Side-chain changes in a nanobody designed against a bacterial cyclase

The target was a bacterial cyclase, or possibly one domain of it. Its site comprised a helical stretch, a loop and a strand, with hydrophobic side chains lying among polar and charged ones.

Target sequence: MPTIFLQHRVADYESWRPAYDEDVERRSAAGLSEIGVFRKTGDENLVLLVWGAENVESFQAMLNSEDLKHKMQEAGVVSEPEIWIGEGL

Starting nanobody (VHH) sequence: DVQLVESGGGSVQAGGSLRLSCAASGRTGSLLIRAWFRQAPGKEREFVVAINLLLGTPSYADSVKGRFTISVDNAKDTVYLQMNSLKPEDTAVYYCAAKGLWNTDPDDADYWGLGTQVTVSS

The two are predicted to dock like this:
């Protein structure tokens, strides 16, 4: 199963986190399961999301959605996501 | 602090081949779309090919389909353009480009290289 590593900066973690939590149905519909949510030590608004992905194409379709882009910006995401995909070893 | 550096340009006779490289450096983790554009003297810059690094599926301009192939070396953050069956019409400065998924303009990019000259003589 592919693993998604997605990093972005948020304006304020405490404001962003509830919006992220509320959007769980979108992630589930895209075949994503949460592995972890991390914040960088010493830079608390840099967030790393780690997801299991059933299907990379479904993940890509979710990412290209204008509705998701809009909701991320409204939740306070202030950088384009940096993304890479790994395989479990 | 992103840099894109093209190499591999040169002169070749029609029917020949060249391979261009574009090495990216800096904070490139959001730049998931990589592309090649070209500009002949007196003409507007023209799309050649783009690739989405997540899916690995390229999209080619009709004028180069079947002759040009883009490929990626993720470890070196480098994309390549293999150009086969070159024609005089392919003569242009070739530019490497990179952008994030939020830049949806198909004729634009967030970062551009300085270009490398390709000259195809009859």
């Amino acid at each position: 199963m592919p693993t998604i590593f997605l990093q972005h900066r948020v304006a304020d973690y405490e404001s962003w986190r509830p919006a992220y939590d509320e959007d769980v149905e979108r992630r589930s519909a895209a075949g994503l399961s949460e592995i972890g949510v991390f914040r960088k030590t010493g830079d608390e608004n840099l967030v790393l999301l780690v997801w299991g992905a059933e299907n990379v194409e479904s993940f890509q379709a979710m990412l290209n959605s204008e509705d998701l882009k809009h909701k991320m910006q409204e939740a306070g995401v202030v950088s384009e996501p940096e993304i890479w995909i790994g395989e479990g070893l | 602090d992103v840099q894109l550096v093209e190499s591999g340009g040169g002169s070749v006779q029609a029917g020949g081949s060249l391979r261009l490289s574009c090495a990216a450096s800096g904070r490139t983790g959001s730049l998931l779309i990589r592309a090649w554009f070209r500009q002949a003297p007196g003409k507007e810059r023209e799309f050649v090919v783009a690739i989405n690094l997540l899916l690995g599926t390229p999209s080619y301009a009709d004028s180069v389909k079947g002759r040009f192939t883009i490929s990626v070396d993720n470890a070196k953050d480098t994309v390549y353009l293999q150009m086969n069956s070159l024609k005089p019409e392919d003569t242009a400065v070739y530019y490497c480009a990179a952008k994030g998924l939020w830049n949806t303009d198909p004729d634009d990019a967030d970062y551009w290289g300085l270009g490398t000259q390709v000259t195809v003589s009859s």

Numbering is sequential along each chain and follows no antibody scheme. In the starting model, the binder's CDR1 lay against target Glu80, Glu82 and Ile83. In CDR2, Leu54 and Leu55 spanned the strand and helical stretch, while Leu101 and Trp102 of CDR3 reached target Leu63, Lys69 and the loop from Val77 to Pro81. All structures and binding outcomes were computed, and none was measured. Each design was made from and compared with the incumbent, the best design up to that point. Changes always refer to binder residues.

Design 1 combined Leu55Phe, Leu101Phe and Thr104Ser, and was predicted to bind better. Leu55 had rested on target Glu57 and Gln60, whereas Phe55 covered Val56, Phe59, Gln60 and Leu63, a largely hydrophobic patch suited to an aromatic ring. Phe101 kept the leucine's contact with target Leu63 and its backbone hydrogen bond to Glu80, and position 104 remained marginal. Leu54 gained target Trp84, although Gly29 lost its backbone bond to target Ile83 and Ser30 left Glu82. No change was isolated, and all three were carried forward.

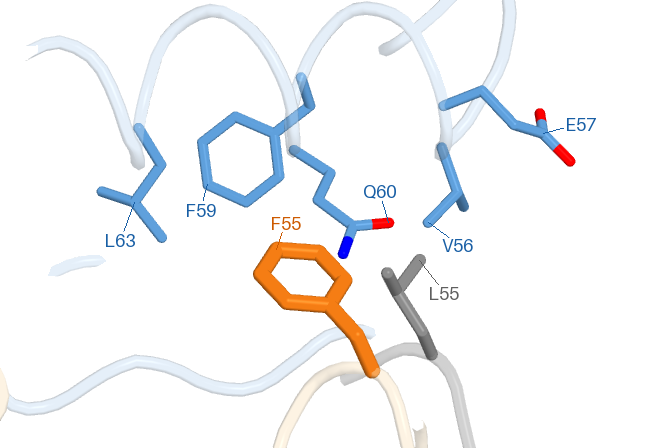
Leu55Phe beside target Val56, Glu57, Phe59, Gln60 and Leu63, with the old side chain gray, the new one orange and target residues blue. These views use one predicted model apiece and draw its polar contacts as dashes; the description keeps to bonds found in a majority of the models.

With Leu32Phe, Gly100Ser and Phe101Thr in design 2, the modelled interface deteriorated sharply. No reliable binding arrangement emerged. Leu32 had touched target Ile83 and Phe101 target Leu63, so added bulk at the first or lost hydrophobic surface at the second may have contributed. The changes were dropped.

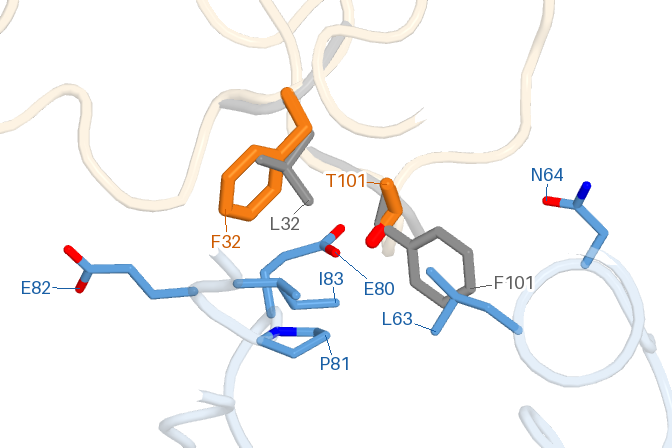
Phe101Thr and Leu32Phe, overlaid on the incumbent's pose, near target Leu63, Glu80 and Ile83.

Design 3, Leu54Tyr alone, was predicted to bind worse and was set aside. Leucine had lain against Ile83, Trp84 and Ile85 of the target strand. The variant's placement was uncertain, but a larger, hydroxyl-bearing ring may have fitted this nonpolar surface less well.

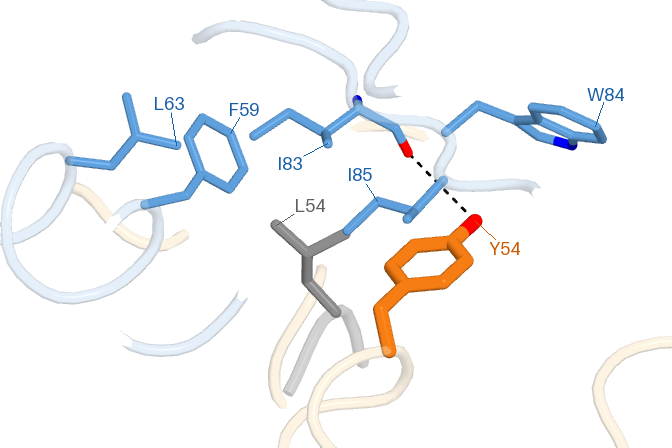
Leu54Tyr with target Phe59, Leu63, Ile83, Trp84 and Ile85.

Ser104Ala, in design 4, left predicted affinity essentially unchanged. Serine had only grazed target Lys69 and alanine made no persistent contact, suggesting that the hydroxyl contributed little at this stage. Serine was retained.

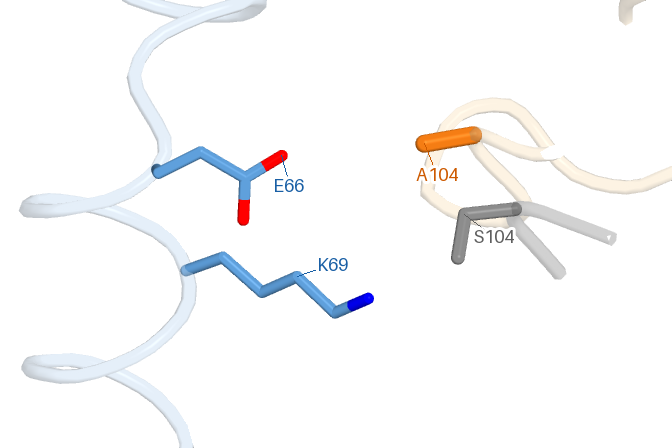
Ser104Ala with target Glu66 and Lys69.

Design 5 introduced Phe101Lys, and predicted affinity decreased greatly. The model no longer settled on a complex. Phenylalanine had covered target Leu63, and putting a charge against this hydrophobic residue probably carried an uncompensated cost in lost hydration. Phe101 stayed.

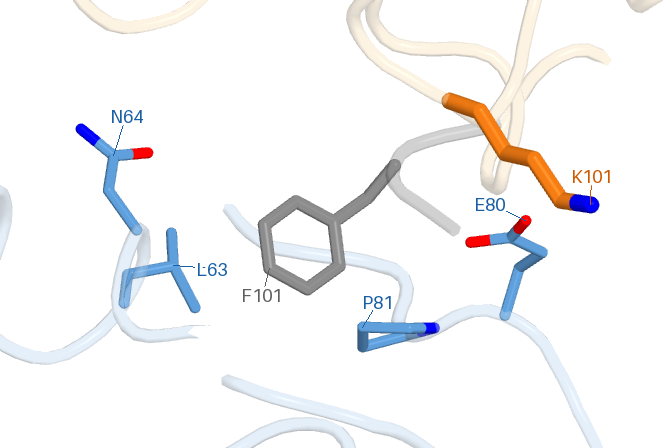
Phe101Lys, overlaid on the incumbent's pose, near target Leu63, Asn64, Glu80 and Pro81.

Design 6 carried Phe55Tyr, Gly100Lys and Phe101Val and was, by the model, much less likely to bind. Both phenylalanines had contacted target Leu63, and their replacements could not be placed reliably. A buried hydroxyl at 55, lost glycine flexibility at 100 or shorter reach at 101 could each have been responsible. The incumbent stood.

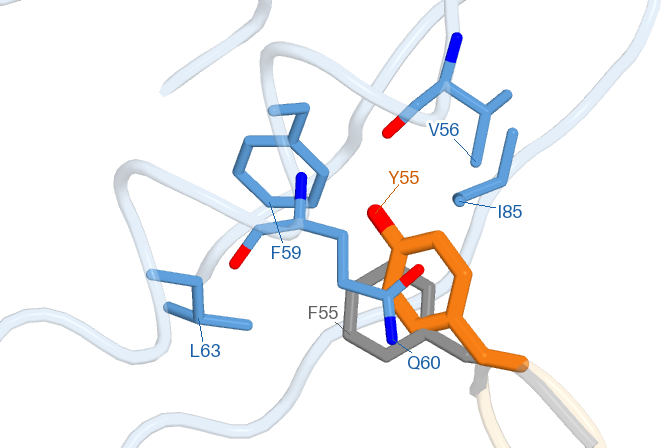
Phe55Tyr, overlaid on the incumbent's pose, near target Val56, Phe59, Gln60 and Leu63.

Leu54Phe, Gly100Arg and Phe101Met made up design 7, which was predicted to bind far worse and was discarded. Gly100 had brushed target Glu80, where arginine might in principle form a salt bridge, but no dependable structure was obtained. The other changes may have disturbed packing on the target strand and Leu63.

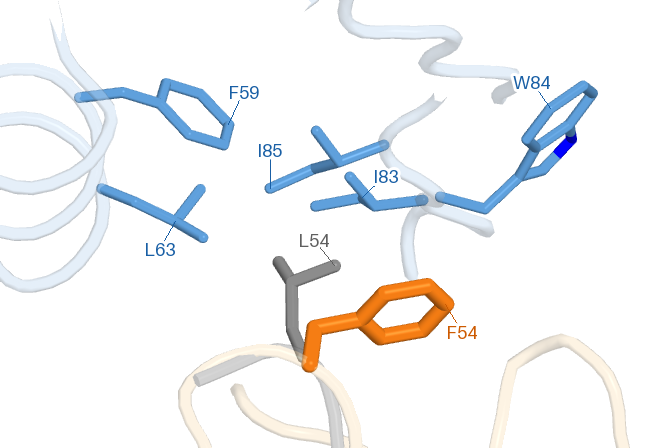
Leu54Phe, overlaid on the incumbent's pose, near target Ile83, Trp84 and Ile85.

In design 8, Leu54Glu lowered predicted affinity steeply. Leucine's contacts with target Ile83, Trp84 and Ile85 gave way to an ill-defined complex. Taken with Leu54Tyr, this suggested that the nonpolar strand surface tolerated a carboxylate even less than a bulky ring. Leu54 was kept.

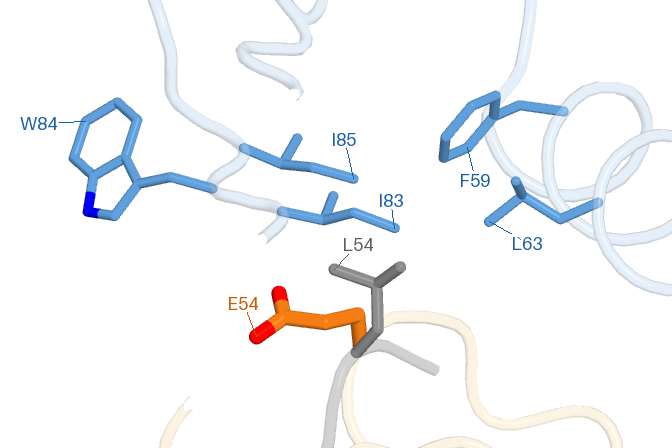
Leu54Glu with target Phe59, Leu63, Ile83, Trp84 and Ile85.

Design 9 introduced Arg27Tyr, and the modelled interface improved. Arginine had found no lasting partner despite the acidic residues in this region, whereas tyrosine lay against target Glu82 and hydrogen-bonded to it. Its rigid ring may have positioned a donor better than the flexible arginine did. In CDR3, Phe101 gained contact with target Lys69 and Met72 and a backbone bond to Lys69, while Trp102 lost its backbone bonds to target Lys69 and Glu80. This design became the incumbent.

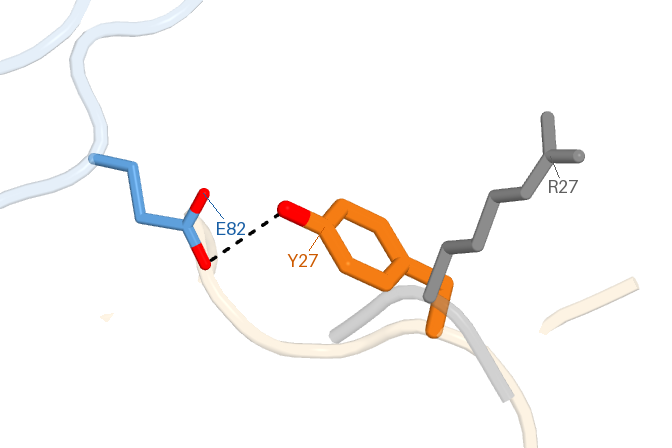
Arg27Tyr with target Glu82.

Design 10, with Ser30Met, Leu32Lys and Phe101Met, was predicted to bind much worse. Met30 extended the serine's contact from target Glu80 to Glu82, and Lys32 replaced packing against target Ile83 with a hydrogen bond to its backbone. Met101 kept target Leu63 and Glu80 but lost Lys69, Met72 and Pro81. Trp102 rearranged its contacts, and Ser104 lost a hydrogen bond it had by then formed with target Glu66. The lost packing plausibly outweighed the gains, and none of the changes was kept.

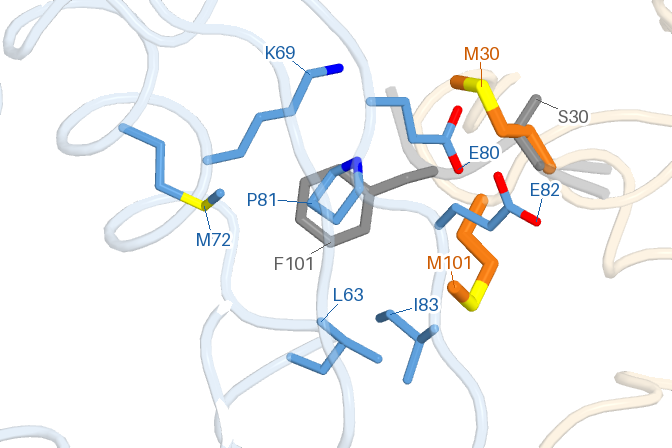
Phe101Met and Ser30Met with target Leu63, Lys69, Met72, Glu80 and Glu82.

After Tyr27Phe, Leu32Ile and Phe55Ala in design 11, the modelled interface deteriorated severely. Phe27, lacking the hydroxyl, no longer held target Glu82, and Ile32 disengaged from target Ile83. Ala55 touched only target Gln60, giving up the ring's hydrophobic partners. The cost could not be divided among these losses, and the incumbent remained.

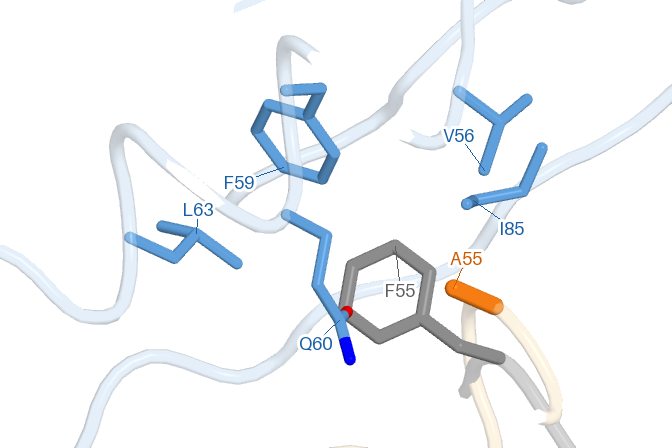
Phe55Ala with target Val56, Phe59, Gln60, Leu63 and Ile85.

Design 12 combined Tyr27Val, Gly29Asp and Leu54Tyr, and the model found it far less likely to bind. Its contacts were unresolved. Valine could not reproduce the tyrosine's hydrogen bond to target Glu82, aspartate may have repelled that same residue, and Leu54Tyr had already been unfavorable alone. The design was dropped.

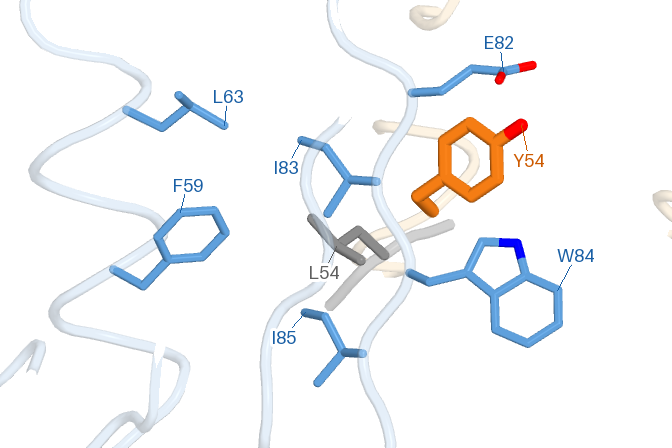
Leu54Tyr with target Glu82, Ile83, Trp84 and Ile85.

With Gly29Glu, Phe101Asn and Ser104Asp in design 13, predicted affinity fell sharply. No trustworthy complex was produced. Gly29 had been near target Glu82, and Ser104 had hydrogen-bonded to target Glu66 and Lys69, so both new acids risked meeting a like charge. Asparagine also removed the hydrophobic ring at 101. The incumbent was unchanged.

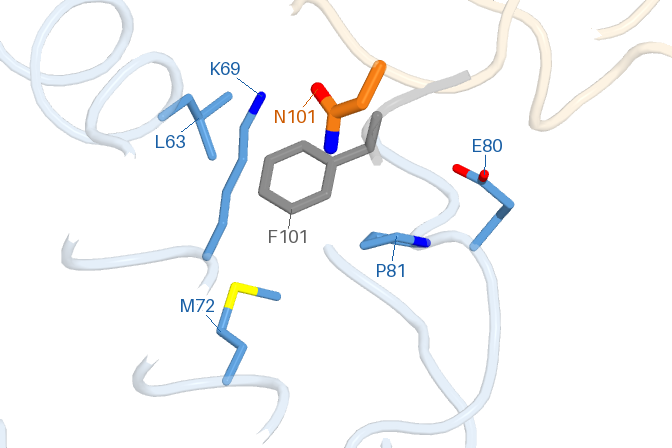
Phe101Asn, overlaid on the incumbent's pose, near target Leu63, Lys69, Met72 and Pro81.

Gly29Arg, Trp102Ser and Ser104Glu gave design 14, which was predicted to bind far worse and was not retained. Trp102 had spread across target Lys69, Met72, Gln73, Val77, Glu80 and Pro81 and hydrogen-bonded to the backbone of Ser79. Serine could hardly fill that space, although the uncertain structure and accompanying changes left this explanation tentative.

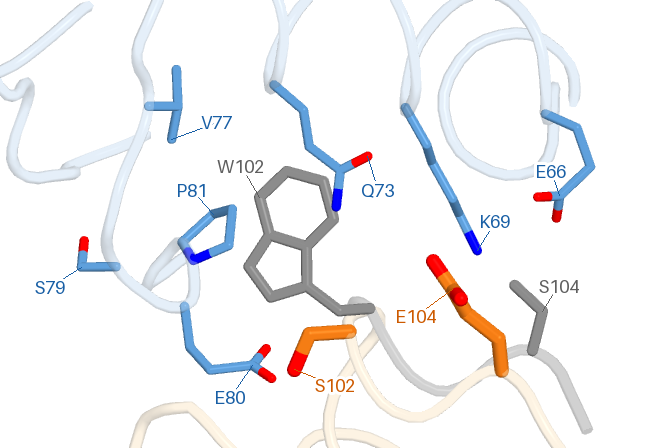
Trp102Ser and Ser104Glu, overlaid on the incumbent's pose, near target Glu66, Lys69, Val77 and Pro81.

Design 15 carried Gly29Lys, Gly100Asn and Phe101Val, and its modelled interface deteriorated greatly. The binder's position became unclear. The glycines had only skimmed target Glu82 and Glu80 but may have allowed useful loop conformations, and valine was probably too short to span target Leu63, Met72 and Pro81. The changes were discarded.

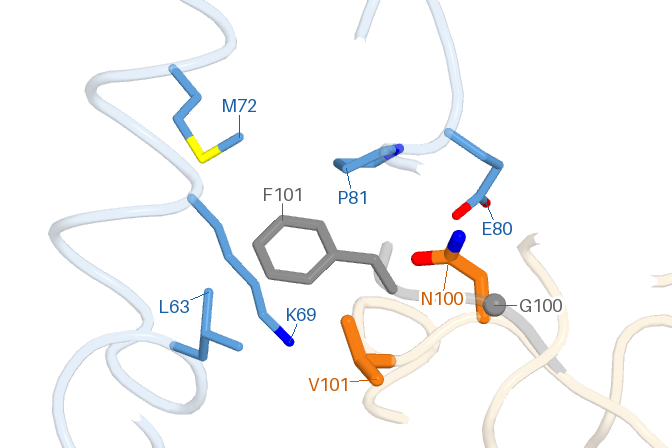
Phe101Val and Gly100Asn, overlaid on the incumbent's pose, near target Leu63, Met72, Glu80 and Pro81.

Design 16 combined Ser30Tyr, Asn52Glu and Pro58Ala, and predicted affinity increased. Asn52 had lacked a stable contact, whereas Glu52 hydrogen-bonded to target Gln60 and Asn64, whose amides are natural donors for a carboxylate. Binder Thr57 also gained a bond to Gln60, while Leu54 lost target Trp84. Tyr30 rested on target Glu80 as serine had, and position 58 stayed clear of the target. The new polar bonds were a plausible source of the gain, but no change was tested separately. All three were carried forward.

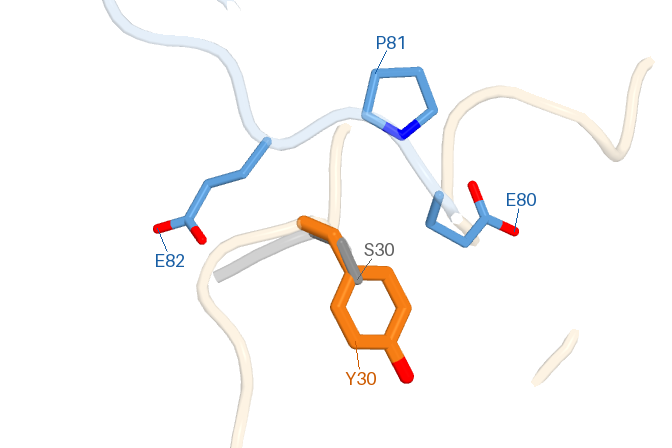
Ser30Tyr with target Glu80, Pro81 and Glu82.

Design 17, with Gly29Asp, Phe55Leu and Phe101Glu, was much less likely to bind according to the model. It yielded no credible binding geometry. Leu55 had covered less of the helical patch in the starting design, and glutamate at 101 presumably suited target Leu63, Met72 and Pro81 poorly. Both new acids may also have been repelled by nearby target glutamates. The incumbent was kept.

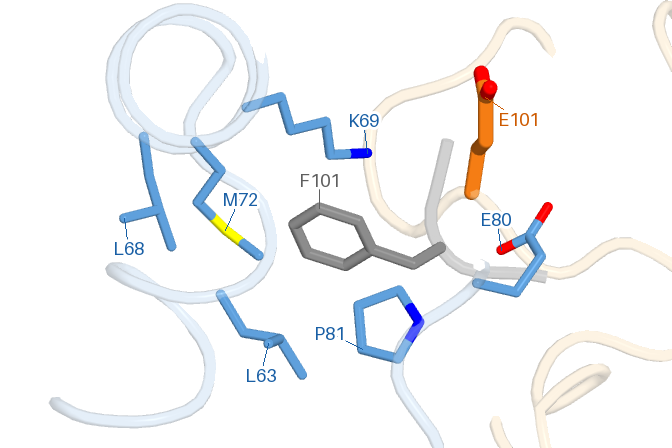
Phe101Glu, overlaid on the incumbent's pose, near target Leu63, Leu68, Met72, Glu80 and Pro81.

The best design overall was design 16, which differed from the start by Arg27Tyr, Ser30Tyr, Asn52Glu, Leu55Phe, Pro58Ala, Leu101Phe and Thr104Ser. It was predicted to bind far better than the starting nanobody, and its interface was modelled with confidence.

Final sequence: DVQLVESGGGSVQAGGSLRLSCAASGYTGYLLIRAWFRQAPGKEREFVVAIELLFGTASYADSVKGRFTISVDNAKDTVYLQMNSLKPEDTAVYYCAAKGFWNSDPDDADYWGLGTQVTVSS

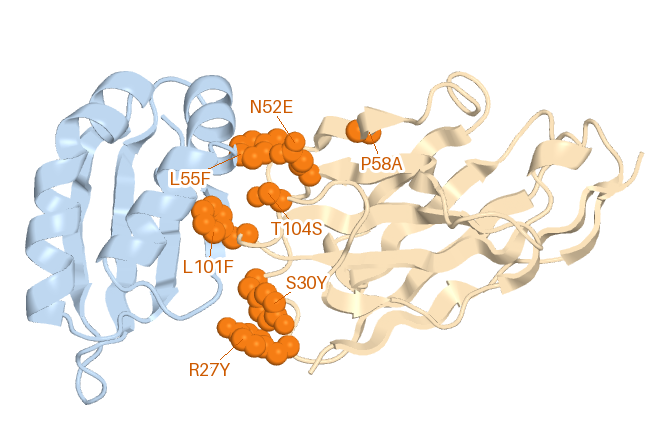
The final complex, with the target pale blue, the binder pale orange and side chains differing from the start shown as orange spheres.

The predictions favored a hydrophobic center built from CDR2 and CDR3. Binder Leu54 lay on target Ile83, Phe55 on the helical patch of Val56, Phe59 and Leu63, Phe101 among Leu63, Met72 and Pro81, and Trp102 across the target's helix and loop. Single changes supported leucine over tyrosine or glutamate at 54, and phenylalanine over lysine at 101. The case for large aromatic side chains at 55 and 102 rested on contacts and combined changes.

Around this center, the predictions favored hydrogen-bonding partners: binder Tyr27 for target Glu82, the only improvement traced to a single change, and binder Glu52 and Thr57 for target Gln60, with Glu52 also reaching Asn64. Ser104 bonded to target Glu66 and Lys69 in the final model, although alanine had served about as well earlier. The model disfavored charge at 54 or 101 and extra bulk at 54. Designs that shrank the aromatic side chains at 55, 101 or 102, or replaced Gly29 or Gly100, also fared poorly, although these generally carried other changes that may have shared the cost.